A patch that mixes greasy side chains with exposed backbone sets a binder two tasks at once. It must cover the nonpolar surface, and it must offer hydrogen-bond partners to the polar groups left bare beside it. The target here is a DUF7352 domain-containing protein from bacterial candidate phyla, and the binder is a nanobody. Structures are modelled, and every verdict that a change helps, hurts or leaves binding alone is computed, not measured. Whether any of these designs really binds is unknown.

Target sequence: MRTIYKYPIPIEGAFEIELPTGAMILSFQSQNGVPCIWAMVDTGFVEEERSFRLFGTGHPIGNIPKGVSLHYIGTMQQSQIPPLVWHLFEEAKK
Starting nanobody sequence: QVQLVESGGGLVQAGGSLRLSCAASGFDSRYAIMAWYRQAPGKEREWVAAIAGGIDLTRYADSVKGRFTISRDNAKNTVYLQMNSLKPEDTAVYYCNVLDWRGVRPAEDYWGQGTQVTVSA

Modelled complex:
């Protein structure tokens, strides 16, 4: 069945999520203070591990590993006070 | 169960220093924001400093930038607030706060009981 699922995420510099193969990431937003991604998925497909990088505004982006590219997903304001803004990327092998 | 216990408050002269501690357990720091707030008599509670759980990103209110430092020690499950160059205006009850969203529906705020800081002229 094709549908849209919500995935709460950690605030962690690098993390993985199990998603159905071919999942399309639609957005990165806060819902009731919870950082989430939404993805269009086919629930009939096997899950695979997808890898992400998360940065706060003003934090340095360090060296990107050889053979890896970062694909921008979105920017999300988790709160105004404290002022927390996160920028999410997916890692992809070149 | 999230549990927060503050300590380290006391009386100090202006220009002095204190370190507040918050023993903080019952949550996964990757799915949490830890913070310090303060409330002076007759005033509303105000945010002081925050640390993001899994990244060690810190943020400070303008009134404390350069004087206060938030940090944590994961081995001890403790969040600290190092307060330097204290002013009488810093006199308040200081509260530890955790915003947690792991294993629960909406994100929830948790608060300690507070620790009194008094800065004399």
């Amino acid at each position: 069945m094709r549908t849209i699922y919500k995935y709460p995420i950690p605030i962690e510099g690098a993390f993985e999520i199990e998603l159905p193969t071919g999942a399309m990431i639609l957005s990165f937003q806060s819902q009731n203070g919870v950082p989430c991604i939404w993805a269009m998925v086919d629930t009939g497909f096997v899950e695979e591990e997808r890898s992400f990088r998360l940065f706060g505004t003003g934090h340095p982006i360090g060296n990107i590993p050889k053979g890896v590219s970062l694909h921008y997903i979105g920017t999300m304001q988790q709160s105004q006070i404290p002022p927390l803004v996160w920028h999410l990327f997916e890692e992809a092998k070149k | 169960q999230v549990q927060l216990v503050e300590s380290g408050g006391g009386l100090v002269q202006a220009g002095g220093s204190l370190r507040l501690s918050c023993a903080a357990s019952g949550f996964d720091s990757r799915y949490a924001i830890m913070a310090w707030y303060r409330q002076a008599p007759g005033k509303e509670r105000e945010w002081v400093a925050a640390i993001a759980g899994g990244i060690d990103l810190t943020r400070y209110a303008d009134s404390v930038k350069g004087r206060f430092t938030i940090s944590r020690d994961n081995a001890k499950n403790t969040v600290y607030l190092q307060m330097n160059s204290l002013k009488p205006e810093d006199t308040a009850v200081y509260y530890c706060n955790v915003l947690d969203w792991r294993g629960v529906r909406p994100a929830e705020d948790y608060w300690g009981q507070g620790t009194q800081v008094t800065v004399s002229a």

Residues are numbered sequentially along each chain, so nanobody numbers may differ from standard antibody schemes.

On the target, Ile9, Pro10, Ile11, Val34, Pro35, Leu54, Pro82, Pro83, Leu84 and Trp86 supply most of the nonpolar surface. Glu12, Gln31, Asn32, Thr57 and Gln78 add polarity. In the starting model, the nanobody's CDR1 lies near Ile9 to Glu12, CDR2 runs from there across Trp86 to Thr57 and Pro83, and CDR3 covers the Asn32 to Pro35 stretch.

Each variant below changes the parent sequence, meaning the best design so far. R59I means that Arg59 of the nanobody becomes Ile.

### R59I

Arg59, in CDR2, reaches out with its side chain to hydrogen-bond the backbone of target Thr57 and Pro83, and also lies against Pro83. The replacement is nonpolar and uncharged. This variant is far less likely to bind, by the model, so Arg59 stays. Ile59 does rest on Pro82, Pro83 and Leu84, but it cannot make the side-chain hydrogen bonds, which probably matters more. Hydrogen bonds from Trp101 and Ala107 also vanish from the model.

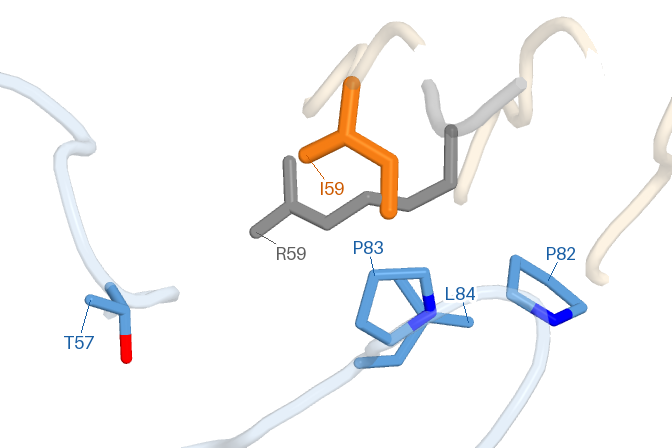
R59I, with the old side chain in gray, the new one in orange and target residues Thr57, Pro82, Pro83 and Leu84 in blue. Dashes in these pictures mark polar contacts in a single prediction; only those that persist from model to model count as bonds in the text.

### I55K

Ile55, also in CDR2, nestles among target residues Ile11, Glu12, Gly13, Leu54 and Trp86. Lysine is long and positively charged. The variant is expected to reduce affinity greatly, and the parent sequence is unchanged. The model no longer settles on a trustworthy docked arrangement, so no new contacts can be read. A likely reason is the cost of burying a charge among nonpolar side chains, which nearby Glu12 does not appear to repay.

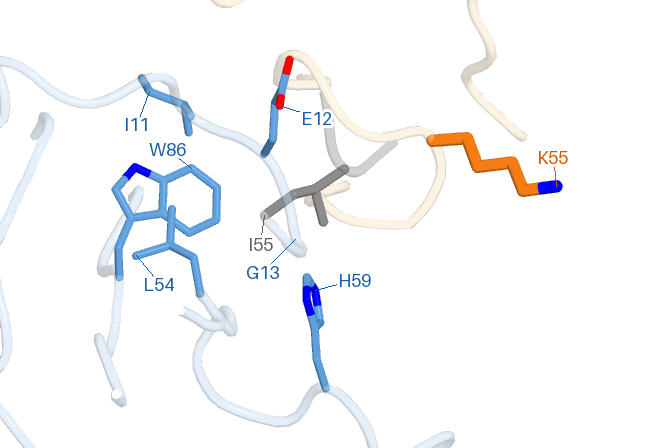
I55K beside target residues Ile11, Glu12, Gly13, Leu54, His59 and Trp86.

### I33N

Ile33, in CDR1, sits against target Leu84. Asparagine is of similar size but polar. By the score, this variant is far inferior to the parent sequence, which keeps Ile33. Again the model gives no arrangement it trusts. Asparagine's polar group probably finds little to pair with beside Leu84, though without a reliable pose this remains a guess.

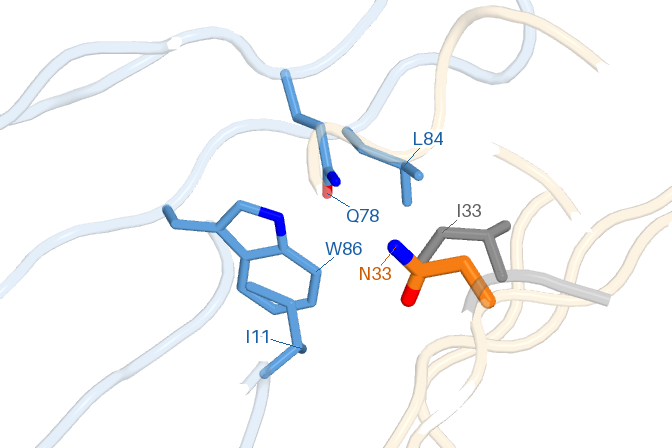
I33N, laid onto the earlier design's pose, with target residues Ile11, Gln78, Leu84 and Trp86.

### S29Y/L99R

Neither Ser29, in CDR1, nor Leu99, in CDR3, has a steady contact with the target. The variant brings in an aromatic residue and a positive charge together. It ranks better than the parent sequence, and both replacements are carried forward. Tyr29 still has no steady contact, while Arg99 only grazes Ser79, Ile81 and Pro82. Elsewhere, the nanobody's Pro106 now meets Asn32. These contacts are too thin to explain the predicted gain, and the two replacements are not separated.

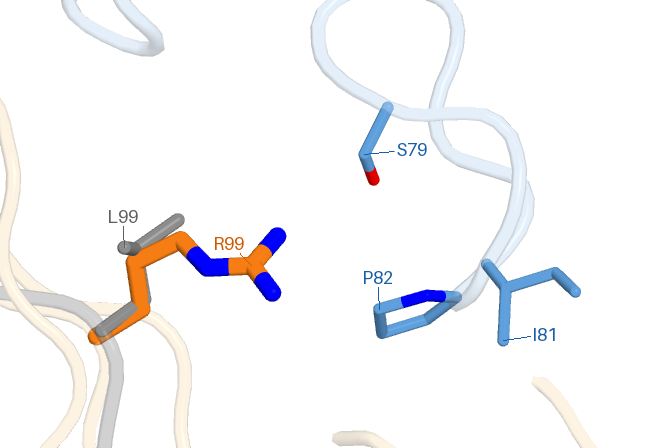
L99R near target residues Ser79, Ile81 and Pro82.

### R105F

Arg105, in CDR3, does little more than brush target Pro8. Phenylalanine trades its charge for a nonpolar aromatic ring. The variant is more likely to bind, by the model, and Phe105 joins the parent sequence. The ring now lies against Gln31, Asn32 and Val34. Added nonpolar contact, notably with Val34, may account for the gain, even though Arg59 loses its contact with Pro83.

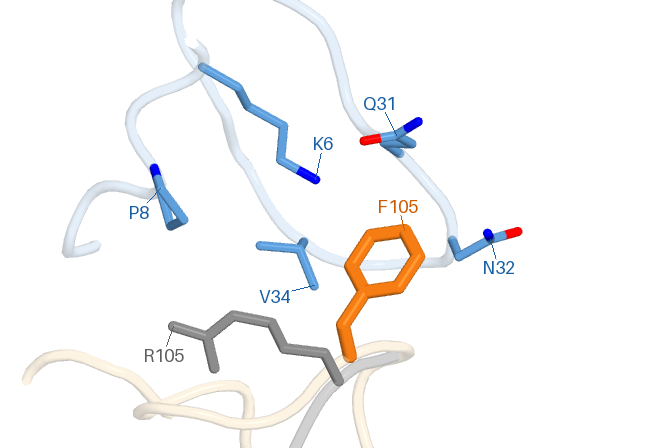
R105F with target residues Lys6, Pro8, Gln31, Asn32 and Val34.

### A52V/V104G

Ala52, in CDR2, touches target Trp86, and Val104, in CDR3, skims Val34. One side chain grows while the other disappears. Together they are expected to reduce affinity, so neither is kept. Val52 gains contact with Ile11 and Leu84, and Gly104 still skims Val34. However, Phe105 leaves Gln31 and Asn32 for Lys6, Pro8 and Cys36. Glycine's added flexibility may contribute to that shift, but the pair cannot be untangled.

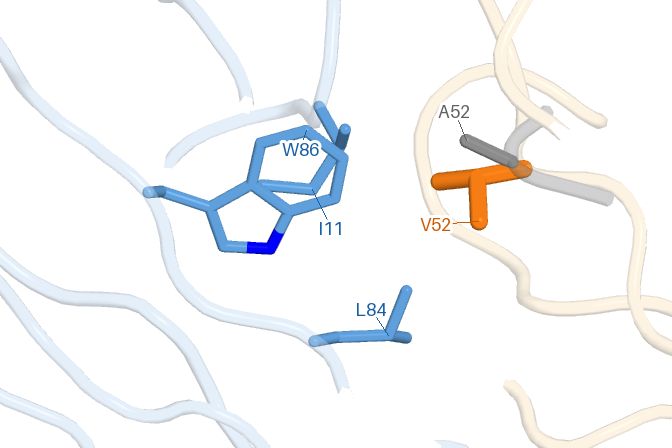
A52V with target residues Ile11, Leu84 and Trp86.

### R59M

In the current parent sequence, Arg59 still hydrogen-bonds the backbone of Thr57 through its side chain. Methionine offers a long, flexible, uncharged alternative. It is inferior by the score, and Arg59 remains. Met59 lies against Pro83 and Leu84, while Leu57 of the nanobody loses Gly56. As with isoleucine here, the extra nonpolar contact does not seem to make up for the missing hydrogen bond.

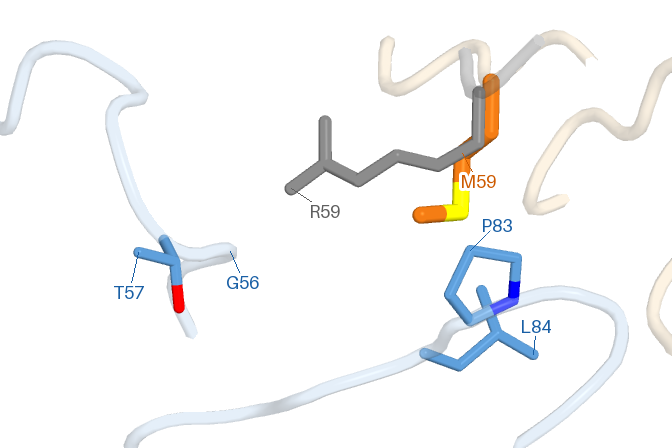
R59M with target residues Gly56, Thr57, Pro83 and Leu84.

### I33L/A50F

Ile33 meets Leu84, and Ala50, in CDR2, meets Pro82. Leucine only reshapes a nonpolar side chain, whereas phenylalanine is far bulkier than alanine. The variant ranks far worse, and the parent sequence stands. Leu33 keeps Leu84, and Phe50 touches both Pro82 and Leu84. Yet Ala52 loses Trp86 and Leu57 loses Gly56. Phe50's bulk may push neighbors away, but leucine's share is unknown.

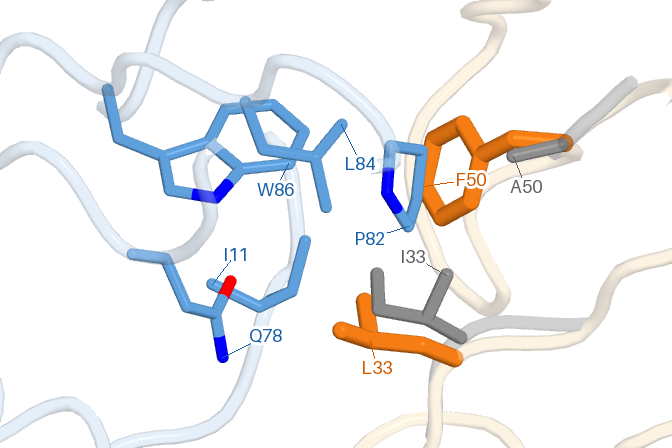
I33L and A50F with target residues Ile11, Gln78, Pro82, Leu84 and Trp86.

### T58P/D100T

Thr58, in CDR2, and Asp100, in CDR3, make no steady contact with the target. One replacement introduces a rigid proline, and the other removes a negative charge. This variant is superior by the score, and both changes enter the parent sequence. The new residues do not touch the target steadily either. Ile33 gains Gln78, while Leu57 loses Trp86. The contacts do not explain the improvement or show which replacement matters.

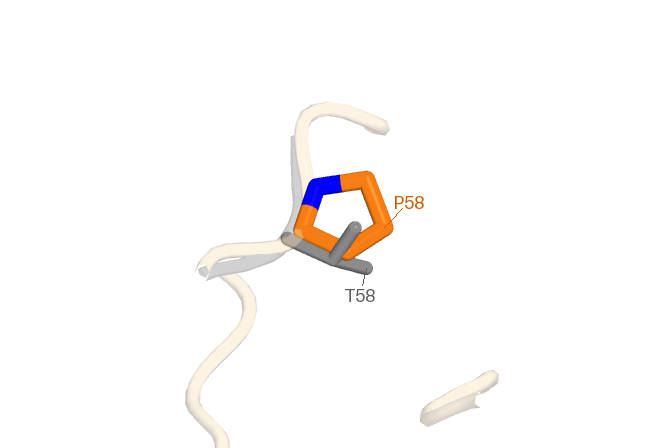
T58P, with no target residue close enough to be drawn.

### A52V/F105R

Ala52 touches Trp86, and Phe105 covers Gln31, Asn32 and Val34. This variant enlarges the first and returns the second to the original arginine. It is less likely to bind, by the model, and is set aside. Val52 again reaches Ile11, Leu84 and Trp86, but Arg105 only skims Val34. Losing the aromatic contact is a plausible cause, in line with the earlier R105F result. The effect of Val52 stays unresolved.

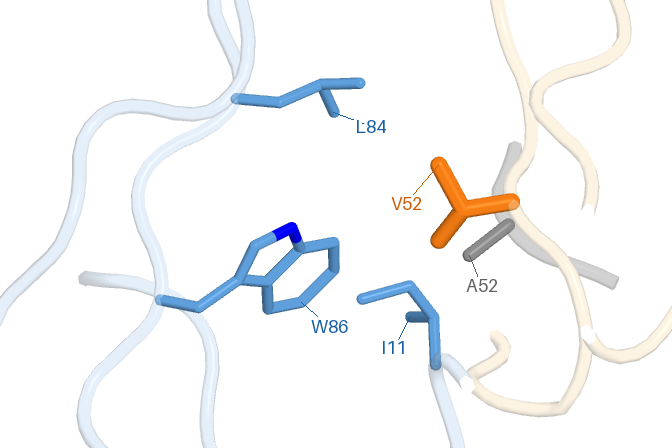
A52V with target residues Ile11, Leu84 and Trp86.

### R30G

Arg30, in CDR1, makes a backbone-to-backbone hydrogen bond with target Ile11, and its side chain lies against Glu12. Glycine removes that side chain entirely. The variant ranks about level with the parent sequence, which is left as it was. Gly30 keeps the bond to Ile11, as a backbone contact can without a side chain. That may offset the loss at Glu12, where the nanobody's like-charged Asp28 now sits close.

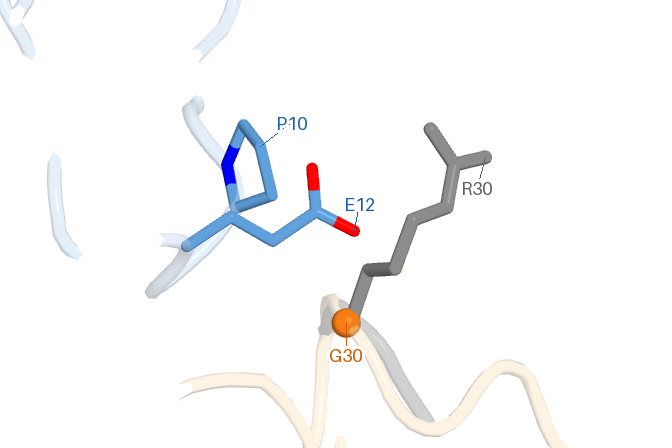
R30G with target residues Pro10 and Glu12.

### Y31P/I55L

Tyr31, in CDR1, covers target Ile9 and Pro10. Ile55 still fills its pocket of Ile11, Glu12, Gly13, Leu54 and Trp86. The variant is expected to reduce affinity sharply, so both original residues stay. Leu55 retains every contact and adds His59, while Pro31 merely grazes Pro10 and Ile11. Losing the tyrosine's aromatic surface is the likelier culprit, though the pairing prevents certainty.

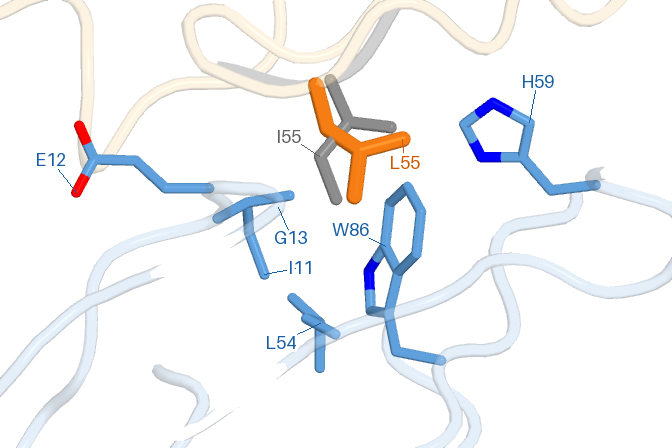
I55L with target residues Ile11, Glu12, Gly13, Leu54, His59 and Trp86.

### W101L/P106H

Trp101, in CDR3, hydrogen-bonds the backbone of Ile9 through its side chain and covers Ile11, Val34 and Pro35. Its neighbor Pro106 meets Asn32. By the model, this variant is much less likely to bind, and it is not adopted. Leu101 keeps only Val34, His106 just skims Asn32 and Val34, and Phe105 swings to Lys6. Leucine has neither tryptophan's broad ring nor its hydrogen-bonding group, a probable but not isolated cause.

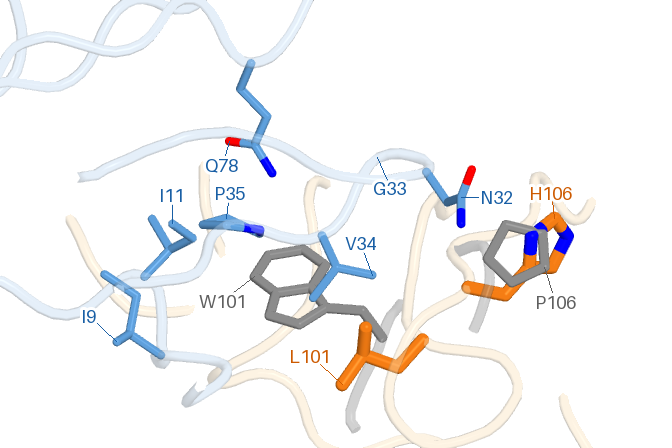
W101L and P106H with target residues Ile9, Ile11, Asn32, Gly33, Val34, Pro35 and Gln78.

### Y31T/A50W

Tyr31 covers Ile9 and Pro10, and Ala50 touches Pro82. Here the first side chain shrinks and the second becomes very large. The result is far inferior by the score, leaving the parent sequence intact. Trp50 gathers Pro82, Pro83, Leu84 and Trp86, plus a side-chain hydrogen bond to the backbone of Pro83. Thr31 keeps only Pro10, and Ile33, Trp47 and Phe105 each lose a contact. Trp50's size may disturb its surroundings, but the replacements are not separated.

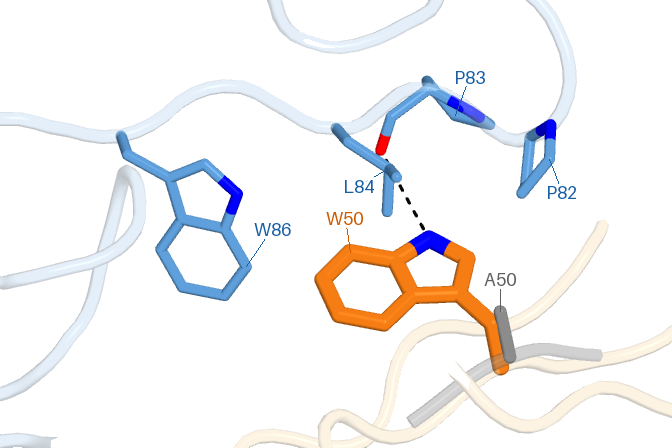
A50W with target residues Pro82, Pro83, Leu84 and Trp86.

### Y31D/L57I

Tyr31 is again replaced, this time with a negatively charged residue, while Leu57, in CDR2, gives up its contacts with Gly56 and His59 to a close relative. The variant ranks far worse, and neither replacement is kept. Asp31 scarcely reaches Ile9 and Pro10, whereas Ile57 meets His59 and Trp86. A charge suits that nonpolar pair poorly, which may explain much of the loss. The part played by Ile57 is unclear.

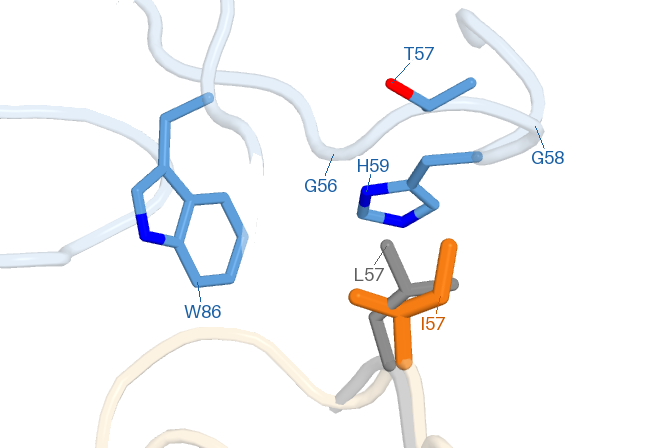
L57I with target residues Gly56, Thr57, Gly58, His59 and Trp86.

### R59L/F105L

Arg59 hydrogen-bonds the backbone of Thr57, and Phe105 covers Gln31, Asn32 and Val34. Both become leucine. The pair is expected to reduce affinity, and the parent sequence holds. Leu59 settles on Pro83 and Leu84, while Leu105 only skims Val34. The lost hydrogen bond and the lost aromatic contact could each contribute, and this variant cannot weigh them.

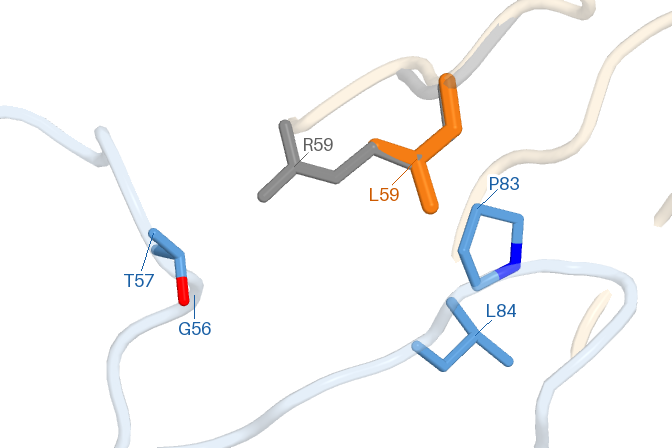
R59L with target residues Gly56, Thr57, Pro83 and Leu84.

### I33K/G54D

Ile33 lies against Gln78 and Leu84, and Gly54, in CDR2, lightly brushes Ile11, Glu12 and Gly13. Each replacement adds a charge. Binding is far less likely, by the model, and the parent sequence is kept. No dependable arrangement emerges. Lysine would sit beside nonpolar Leu84 and aspartate near like-charged Glu12, so either could be costly.

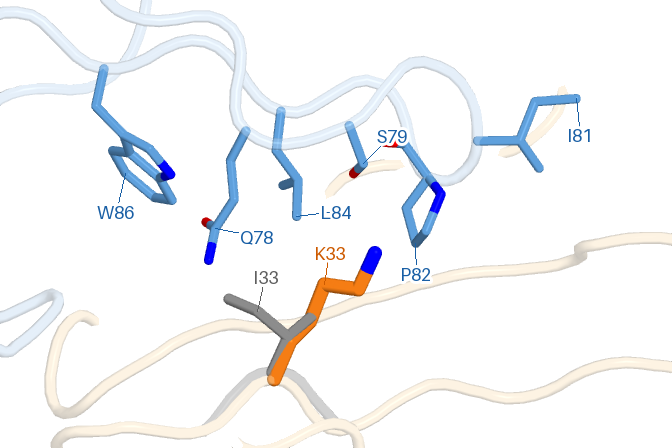
I33K, laid onto the earlier design's pose, with target residues Gln78, Ser79, Ile81, Pro82, Leu84 and Trp86.

### W101F/A107F

Trp101 bonds to the backbone of Ile9 and covers Ile11, Val34 and Pro35. Ala107, in CDR3, shares a backbone-to-backbone hydrogen bond with Asn32 and touches Gly33. The variant ranks worse, and both original residues remain. Phe101 keeps the nonpolar contacts but cannot make the side-chain hydrogen bond. Phe107 touches Asn32 and Gly33 without the backbone bond. Those two losses probably matter, in unknown proportion.

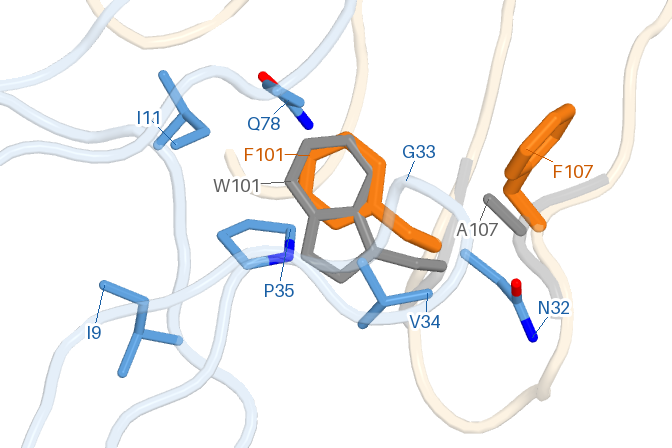
W101F and A107F with target residues Ile9, Ile11, Asn32, Gly33, Val34, Pro35 and Gln78.

### What this target wants from a binder

The best design overall carries S29Y, L99R, R105F, T58P and D100T, and is predicted to be far superior to the starting nanobody.

Final nanobody sequence: QVQLVESGGGLVQAGGSLRLSCAASGFDYRYAIMAWYRQAPGKEREWVAAIAGGIDLPRYADSVKGRFTISRDNAKNTVYLQMNSLKPEDTAVYYCNVRTWRGVFPAEDYWGQGTQVTVSA

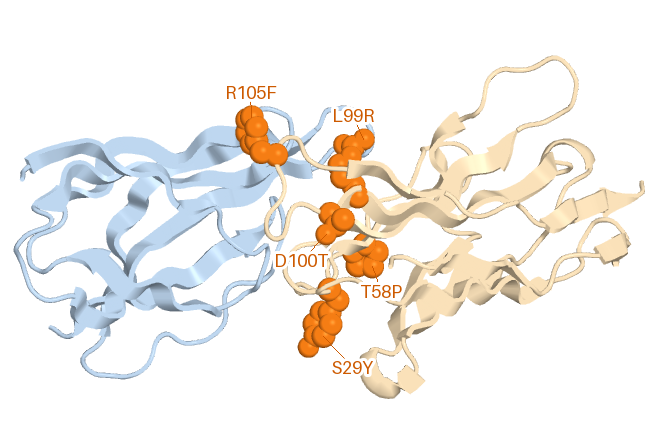
The whole final complex, with the target in pale blue, the nanobody in pale orange and the side chains that differ from the start as orange spheres.

The predictions favor nonpolar side chains at nanobody positions 33 and 55, facing Leu84 and the Ile11, Leu54 and Trp86 pocket. Single replacements with asparagine at 33 and lysine at 55 fare far worse. Whether leucine suits either position is untested on its own.

Position 59 calls for arginine, whose side chain can bond to the backbone of Thr57. Isoleucine and methionine each lose ground alone, despite touching more nonpolar surface. Position 105 favors phenylalanine over arginine, against Gln31, Asn32 and Val34.

Other lessons carry more doubt, because the changes came in pairs. Tyrosine at 31 and tryptophan at 101 look valuable, since every variant that replaces them ranks worse. Small residues at 50 and 52 seem prudent, because larger ones gain contacts without a better ranking. At position 30, the side chain appears dispensable if the backbone bond to Ile11 survives.

What to avoid is burying a charge in the nonpolar patches, or trading a hydrogen bond for greasy contact alone. Residues away from the interface deserve attention too: two pairs with little or no direct contact improve the predictions, for reasons the models do not reveal.